Nanobody variants against a DUF3906 domain-containing protein

The target is a DUF3906 domain-containing protein: MYLYRMEVTIEGDRIPVIVAAENDQAAFSLVDVELEKYFLKPPEVDDATLYEKKRIHRGGGFVLPPKETG

The starting nanobody, numbered sequentially and not by an antibody scheme, is: EVQLVESGGGLVKPGGSLRLSCAASGFTLSGLNAAWFRQAPGKEREFVSAINDNGILLYADSVKGRFTISRDNAKNSLYLQMNSLRAEDTAVYYCAATPPLALRERGYGLDVWGQGTLVTVSS

Backbone model:
């Protein structure tokens, strides 16, 4: 089991997305599934970037630092 | 009968470009997760780029802005345009296709992998 930290660009906005999946290819499909749950309609996704992948056994997570814009 | 065949690898200088191709036979690529992975000597295979089953383009952070994935449905082929190549991009590049998550959860379909094509970035 892995935890994936991604960023999805939707109409220029960068939206962090975290998914847990057994492998990379399952994670690719989960990105779309989780976005459809969050948005009431399918968003126009420009692309996604995978920043970090970590193996988890009993638990784990990422710290997401605040944006530096103030 | 079901296979993916990569081509386009070779020796290139740093800063150069290559275009990898992956031809699918025995099945249709559109509607599947189609991806490029790479494995450098002594390292684990790592994700490079993908088009998921809904057409979303995904990139590893290390290649974002330098590599471009595309698919030509008429030719049933997946491509990876690699620009601004660096020595750390040296690896065997693999093409892979997998069923959508919904079908995979019901036990349909197997992952299909190509044999790999070597990319060497060296002076």
């Amino acid at each position: 089991m892995y935890l994936y930290r991604m960023e999805v660009t939707i109409e220029g906005d960068r939206i962090p997305v975290i998914v847990a999946a057994e492998n990379d290819q399952a994670a690719f499909s989960l990105v779309d599934v989780e976005l459809e749950k969050y948005f009431l309609k399918p968003p126009e996704v420009d692309d996604a970037t995978l920043y970090e992948k970590k193996r988890i056994h009993r638990g784990g997570g990422f710290v997401l630092p605040p944006k530096e814009t103030g | 009968e079901v296979q993916l065949v990569e081509s386009g690898g070779g020796l290139v200088k740093p800063g150069g470009s290559l275009r990898l191709s992956c031809a699918a036979s025995g099945f249709t690529l559109s509607g599947l997760n189609a991806a490029w992975f790479r494995q450098a000597p002594g390292k684990e295979r790592e994700f490079v780029s993908a088009i998921n089953d809904n057409g979303i383009l995904l990139y590893a952070d290390s290649v974002k802005g330098r590599f471009t994935i595309s698919r030509d449905n008429a030719k049933n082929s997946l491509y990876l345009q690699m620009n601004s190549l660096r020595a750390e991009d040296t690896a065997v590049y693999y093409c892979a296709a997998t069923p959508p998550l919904a079908l995979r959860e019901r036990g349909y379909g197997l992952d299909v992998w190509g044999q790999g094509t070597l990319v060497t970035v060296s002076s």

All structures and binding outcomes here are predicted by computation, and none is measured.

Trial 1 changes binder Leu57 to Ile and Arg104 to Asn. Leu57, in CDR2, shares a backbone hydrogen bond with target Ala48, while Arg104, in CDR3, only grazes target Asn23. Computed binding goes down sharply, and no reliable complex is predicted. Branching close to the backbone at 57 may disturb the pairing, but either substitution could be responsible.

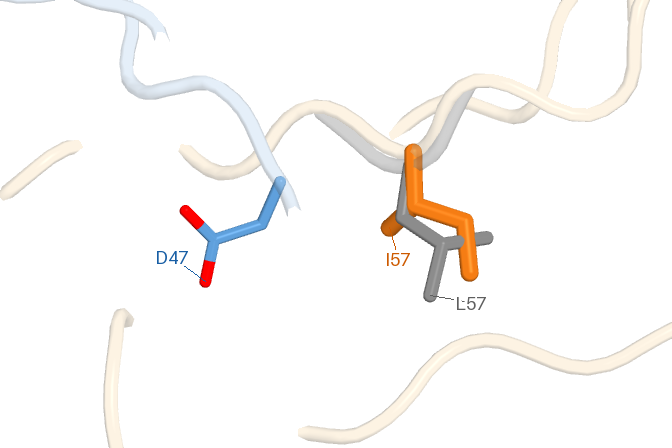
Leu57 to Ile near target Asp47, with the old side chain gray, the new one orange and the target blue. In every panel, a dashed line is a polar contact in that particular model; some don't hold up in repeat predictions, and the text doesn't count them.

Trial 2 returns to the start with Tyr59 to Asn and Arg104 to Gln. The backbone of Tyr59 hydrogen-bonds to Ala48 and Leu50 in a target strand. The pair is predicted to be harmful and leaves the binder's placement uncertain. Asparagine favors strand geometry less than tyrosine does, although the loss of Arg104 may also matter.

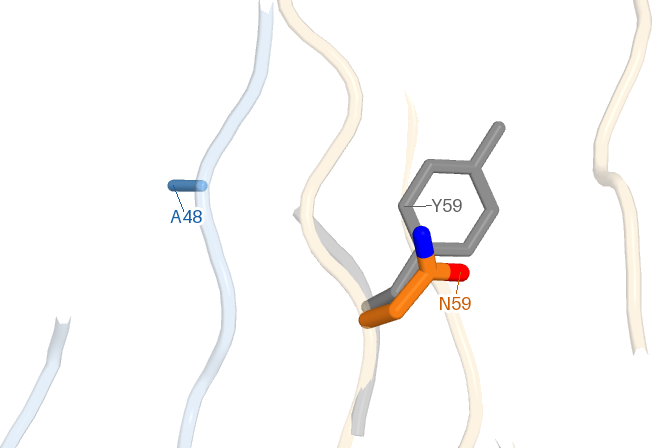
Tyr59 to Asn beside target Ala48.

Trial 3 changes only Leu58 to Phe, where the leucine rests against target Phe28 and Ala48. The substitution is predicted to be harmless but brings no clear gain, so it is not kept. The ring additionally reaches target Met6 and Val31, suggesting spare room in this hydrophobic patch between helix and strands.

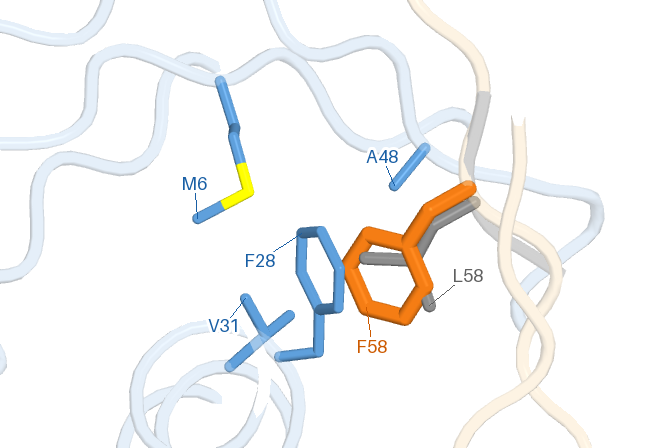
Leu58 to Phe among target Met6, Phe28, Val31 and Ala48.

Trial 4 combines Ala50 to Trp with Asn52 to Arg. Both original residues touch target Phe28, and Asn52 also hydrogen-bonds to its backbone. Computed binding goes far down. No dependable pose emerges, perhaps because two bulky side chains crowd the target helix where smaller ones fit closely.

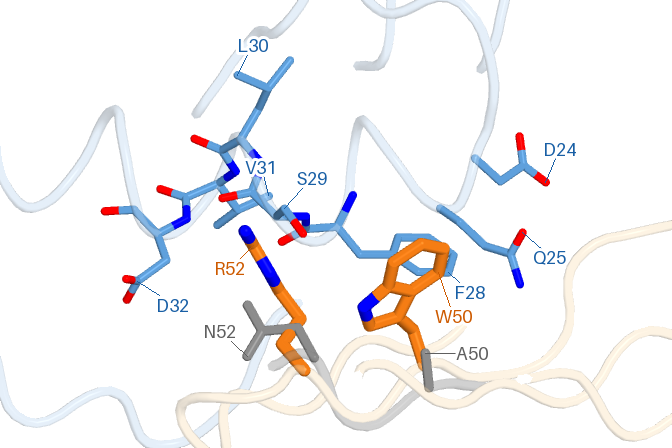
Ala50 to Trp and Asn52 to Arg, overlaid on the earlier pose, along target residues Asp24 to Asp32.

Trial 5 pairs Ala50 to Trp with Ile56 to Arg. Ala50 meets target Phe28, and Ile56 lies against target Asp32 and Val45. This is predicted to be very harmful, and the complex cannot be modelled with confidence. Arginine could in principle pair with Asp32, but crowding at 50 or lost nonpolar packing at 56 may outweigh that.

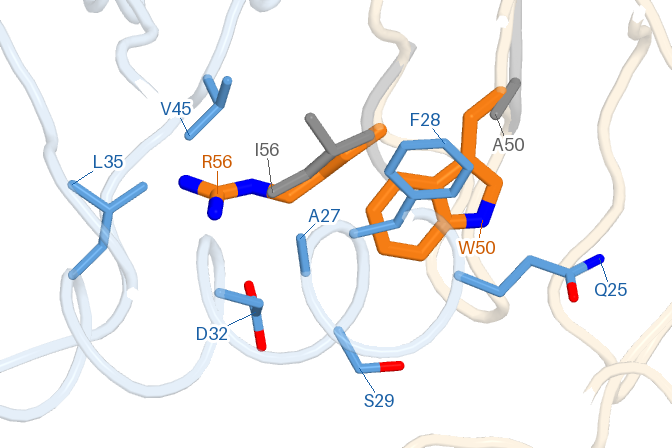
Ala50 to Trp and Ile56 to Arg, overlaid on the earlier pose, near target Phe28, Asp32 and Val45.

Trial 6 changes Thr98 to Trp, at a CDR3 position that touches target Gln25. Computed binding stays about level, and the start remains the running best. The indole contacts target Gln25 and Phe28, and binder Lys64 gains packing against target Thr49, but Asn52 loses its hydrogen bond to the Phe28 backbone. These effects may cancel.

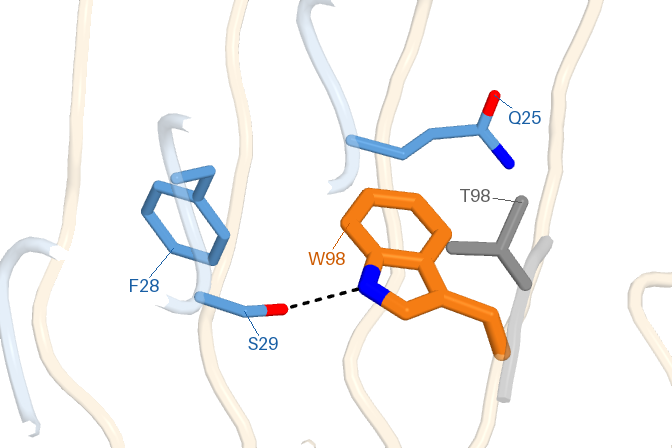
Thr98 to Trp beside target Gln25, Phe28 and Ser29.

Trial 7 changes Leu101 to Ile in CDR3, where the leucine contacts target Leu30. The swap is predicted to be harmless, and is not carried forward. Isoleucine makes no consistent target contact, and binder Asp53 now sits near the like-charged target Asp32. The Leu30 contact therefore seems dispensable.

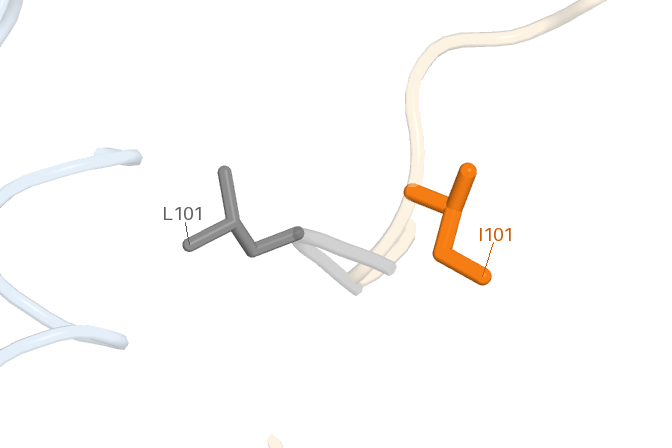
Leu101 to Ile, with the old binder overlaid on the new pose and no target residue near enough to draw.

Trial 8 makes Tyr59 to Leu and Asp111 to Leu. Tyr59 pairs with the target strand, whereas Asp111 only brushes target Gln25. Computed binding goes down steeply, with no trustworthy pose. An aromatic ring at 59 may support the paired backbone, though a change in CDR3 shape is also possible.

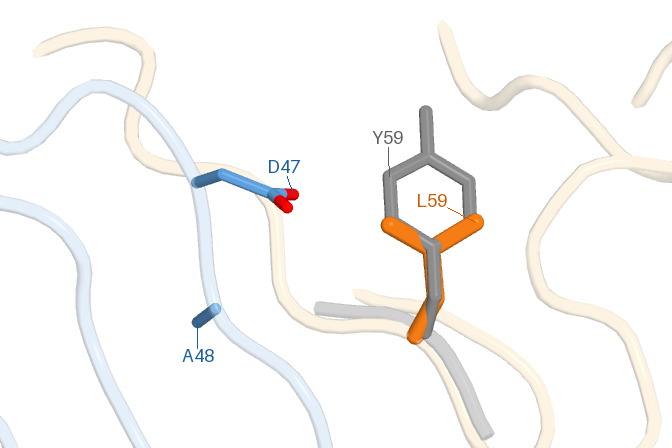
Tyr59 to Leu beside target Asp47 and Ala48.

Trial 9 introduces Ile56 to Tyr and Leu58 to Tyr. Ile56 touches target Asp32 and Val45, and Leu58 touches target Phe28 and Ala48. The combination is predicted to be strongly harmful, and the binder finds no convincing position. Since phenylalanine fits at 58, the likelier problems are burial of the added hydroxyl or the bulk at 56.

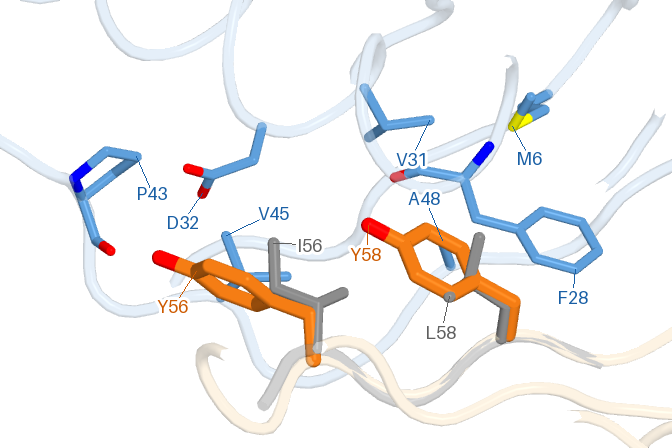
Ile56 to Tyr and Leu58 to Tyr, overlaid on the earlier pose, near target Met6, Phe28, Asp32 and Val45.

Trial 10 changes Asn33 to Gln in CDR1, where the asparagine hydrogen-bonds to target Ser29. Computed binding goes up, and this variant becomes the running best. Gln33 keeps that bond, lies against target Gln25 and hydrogen-bonds to its backbone, while binder Asn52 gains a hydrogen bond to target Asp32. The extra methylene probably lets the amide bridge neighboring turns of the helix.

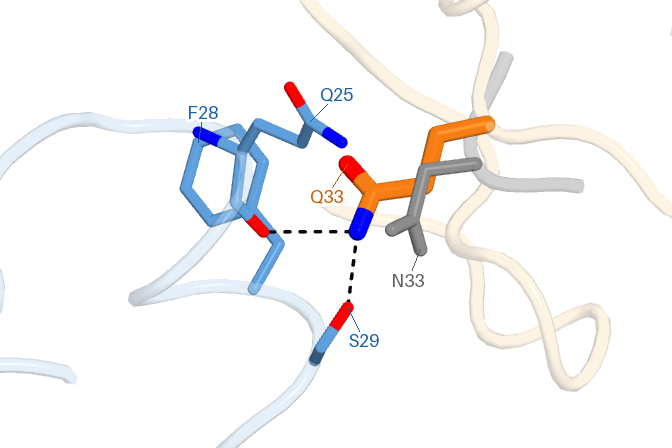
Asn33 to Gln beside target Gln25, Phe28 and Ser29.

Trial 11 adds Leu58 to Met and Leu110 to Gln to the Gln33 design. Leu58 sits on target Phe28 and Ala48, and Leu110 scarcely reaches target Gln25. With computed binding essentially unchanged, neither is kept. Met58 adds a contact with target Val31, and Gln110 has no lasting contact. The patch apparently accepts several nonpolar shapes.

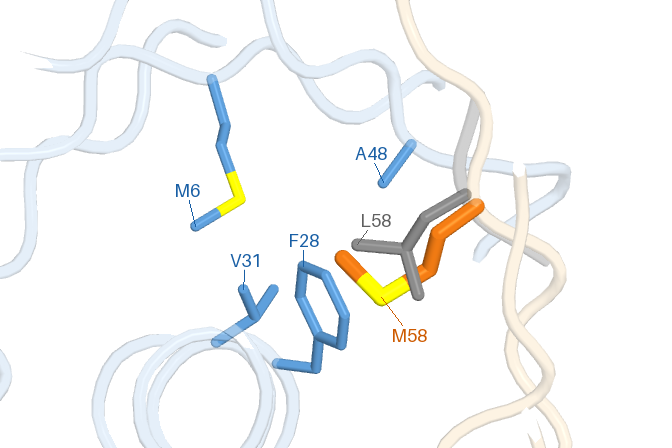
Leu58 to Met among target Met6, Phe28, Val31 and Ala48.

Trial 12 combines Leu58 to Tyr, on the hydrophobic patch, with Tyr59 to Leu, on the strand pairing. Together they are predicted to be very harmful, and no reliable pose results. Each has already appeared in a poor variant, which fits a misplaced hydroxyl at 58 or a missing ring at 59 without separating them.

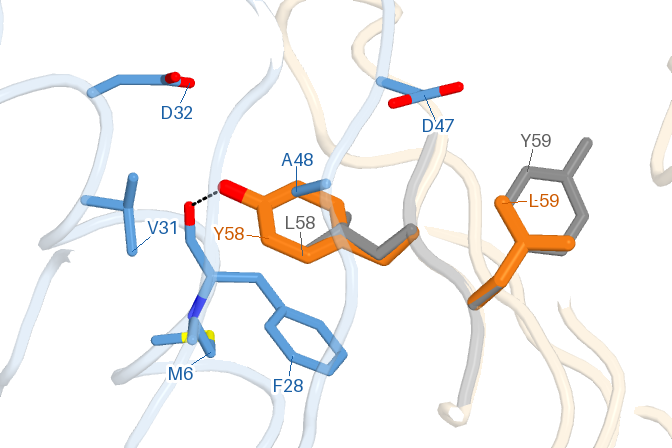
Leu58 to Tyr and Tyr59 to Leu near target Met6, Phe28, Val31, Asp47 and Ala48.

Trial 13 makes Asp53 to Trp and Asn54 to Asp. Asp53 hydrogen-bonds to target Ser29 and lies near target Asp32, which Asn54 both touches and hydrogen-bonds to. Computed binding goes down a long way, leaving the pose uncertain. A new carboxylate facing Asp32 would probably be repelled, and tryptophan may fit poorly beside Ser29.

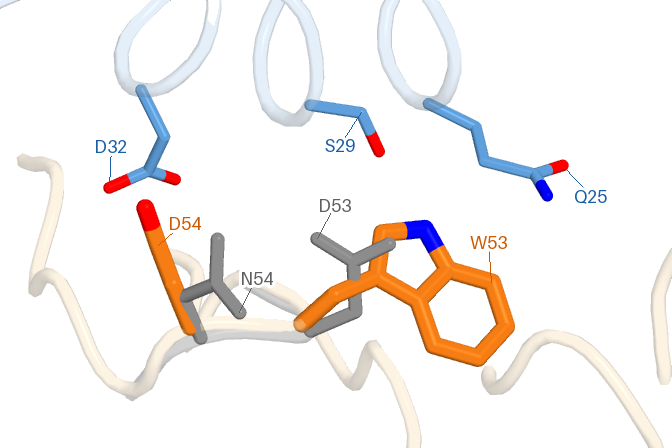
Asp53 to Trp and Asn54 to Asp, overlaid on the earlier pose, near target Gln25, Ser29 and Asp32.

Trial 14 makes Asn54 to Gly and Thr98 to Trp. Asn54 engages target Asp32, and in the running best Thr98 touches and hydrogen-bonds to target Gln25. The pair is predicted to be helpful, and both join Gln33 in the running best. Gly54 hardly contacts Asp32, and Trp98 lies against Gln25 without the hydrogen bond, so the contacts do not explain the gain. Trp98 alone is neutral in trial 6, so glycine may ease the CDR2 turn, or tryptophan may fit better alongside Gln33.

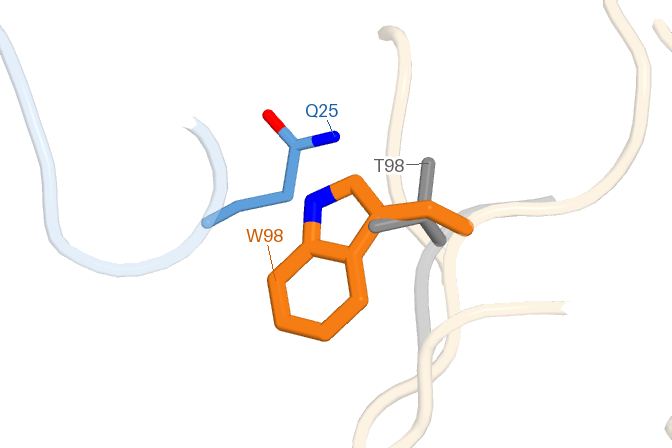
Thr98 to Trp beside target Gln25.

Trial 15 tests Ala50 to Leu, facing target Phe28, with Tyr59 to Trp, paired with target Ala48 and Leu50. Computed binding goes down. Trp59 keeps the backbone bonds and adds contact with target Asp47, and the new leucine still touches Phe28. Despite some added packing elsewhere, binder Gln33 loses its contact with Phe28 and its bond to target Ser29, suggesting that bulk at 50 displaces it.

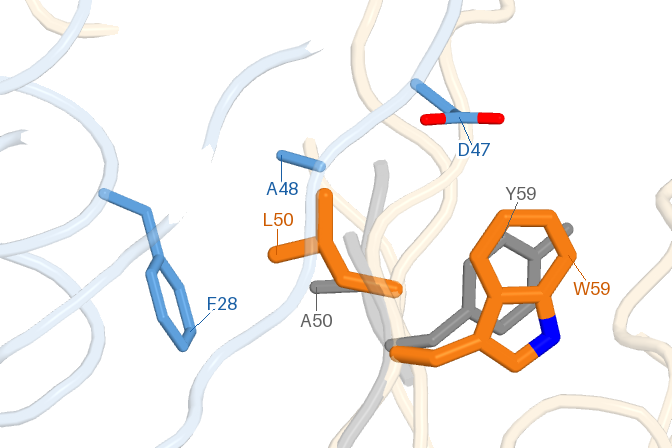
Ala50 to Leu and Tyr59 to Trp near target Phe28, Asp47 and Ala48.

Trial 16 tests Leu58 to Phe and Tyr59 to Phe. Leu58 contacts target Phe28 and Ala48, and Tyr59 holds the strand pairing. This is predicted to be helpful, and the running best takes both. Phe58 extends to target Met6 and Val31, while Phe59 retains the backbone bonds and leans on target Asp47. Fuller nonpolar packing is a plausible reason, but Phe58 alone is neutral in trial 3, so the gain cannot be assigned to either ring.

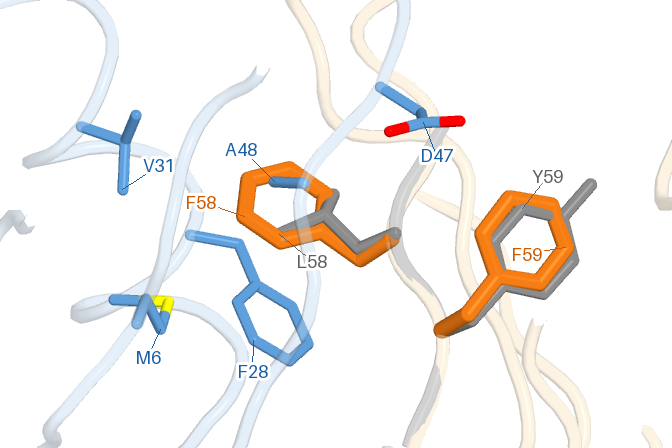
Leu58 to Phe and Tyr59 to Phe among target Met6, Phe28, Val31, Asp47 and Ala48.

Trial 17 combines Ala50 to Trp with Asp53 to Thr. Ala50 touches target Phe28, and Asp53 bonds to target Ser29 close to Asp32. The change is predicted to be harmful. Trp50 spreads over target Asp24, Gln25 and Phe28, but Thr53 has no stable contact, Gln33 stops packing against Gln25, and Phe59 leaves target Asp47. Those losses seem to outweigh both the new packing and the relief of charge repulsion.

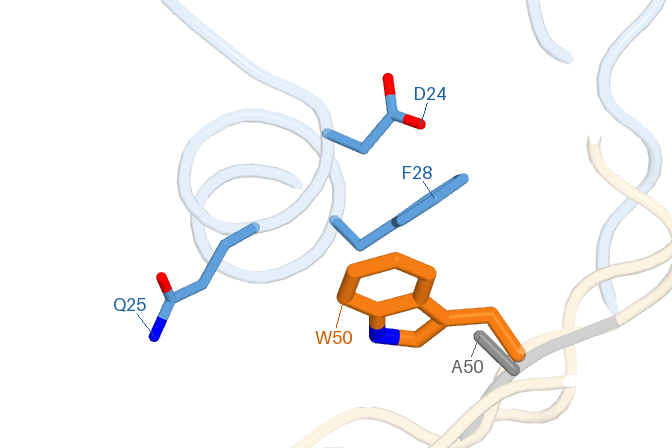
Ala50 to Trp beside target Asp24, Gln25 and Phe28.

Trial 18 makes Phe58 to Ser and Trp98 to Ser. Phe58 covers the hydrophobic patch, and Trp98 rests on target Gln25. Computed binding goes down greatly, and no credible complex is predicted. Small polar side chains probably leave both surfaces uncovered, though their separate costs are unknown.

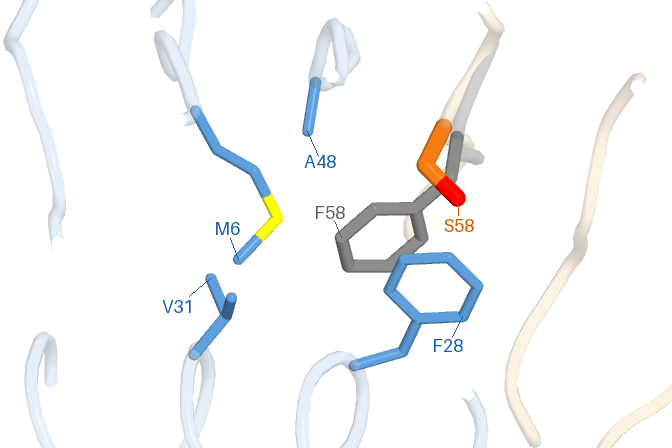
Phe58 to Ser, overlaid on the earlier pose, among target Met6, Phe28, Val31 and Ala48.

The overall best design comes from trial 16 and carries Asn33 to Gln, Asn54 to Gly, Leu58 to Phe, Tyr59 to Phe and Thr98 to Trp. Its computed binding is far better than that of the start, and its interface is predicted with moderate confidence.

Its sequence is: EVQLVESGGGLVKPGGSLRLSCAASGFTLSGLQAAWFRQAPGKEREFVSAINDGGILFFADSVKGRFTISRDNAKNSLYLQMNSLRAEDTAVYYCAAWPPLALRERGYGLDVWGQGTLVTVSS

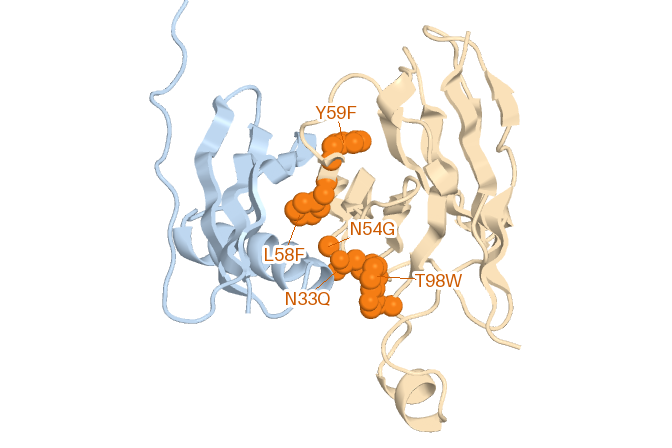
The whole final complex, with the target pale blue, the binder pale orange and the side chains that differ from the start as orange spheres.

The predictions favor a binder that holds both the target helix around Phe28 and the neighboring strand. Along the strand, binder residues 57, 59 and 61 form backbone hydrogen bonds with target Ala48 and Leu50, and binder Lys64 forms a salt bridge with target Asp47. Position 58 suits a sizeable nonpolar side chain, and phenylalanine at both 58 and 59 is the best combination tried. Along the helix, the favored binder has glutamine at 33 to span target Gln25 and Ser29, with Phe47, a small Ala50 and Asn52 around target Phe28. It also keeps Asp53 and Ile56, and pairs glycine at 54 with tryptophan at 98.

The predictions disfavor bulk at binder position 50, arginine at 52, arginine or tyrosine at 56, tyrosine or serine at 58, asparagine or leucine at 59, and an acid at 54 facing target Asp32. Each of these warnings rests on paired substitutions, so each is less certain than the predicted benefit of glutamine at 33.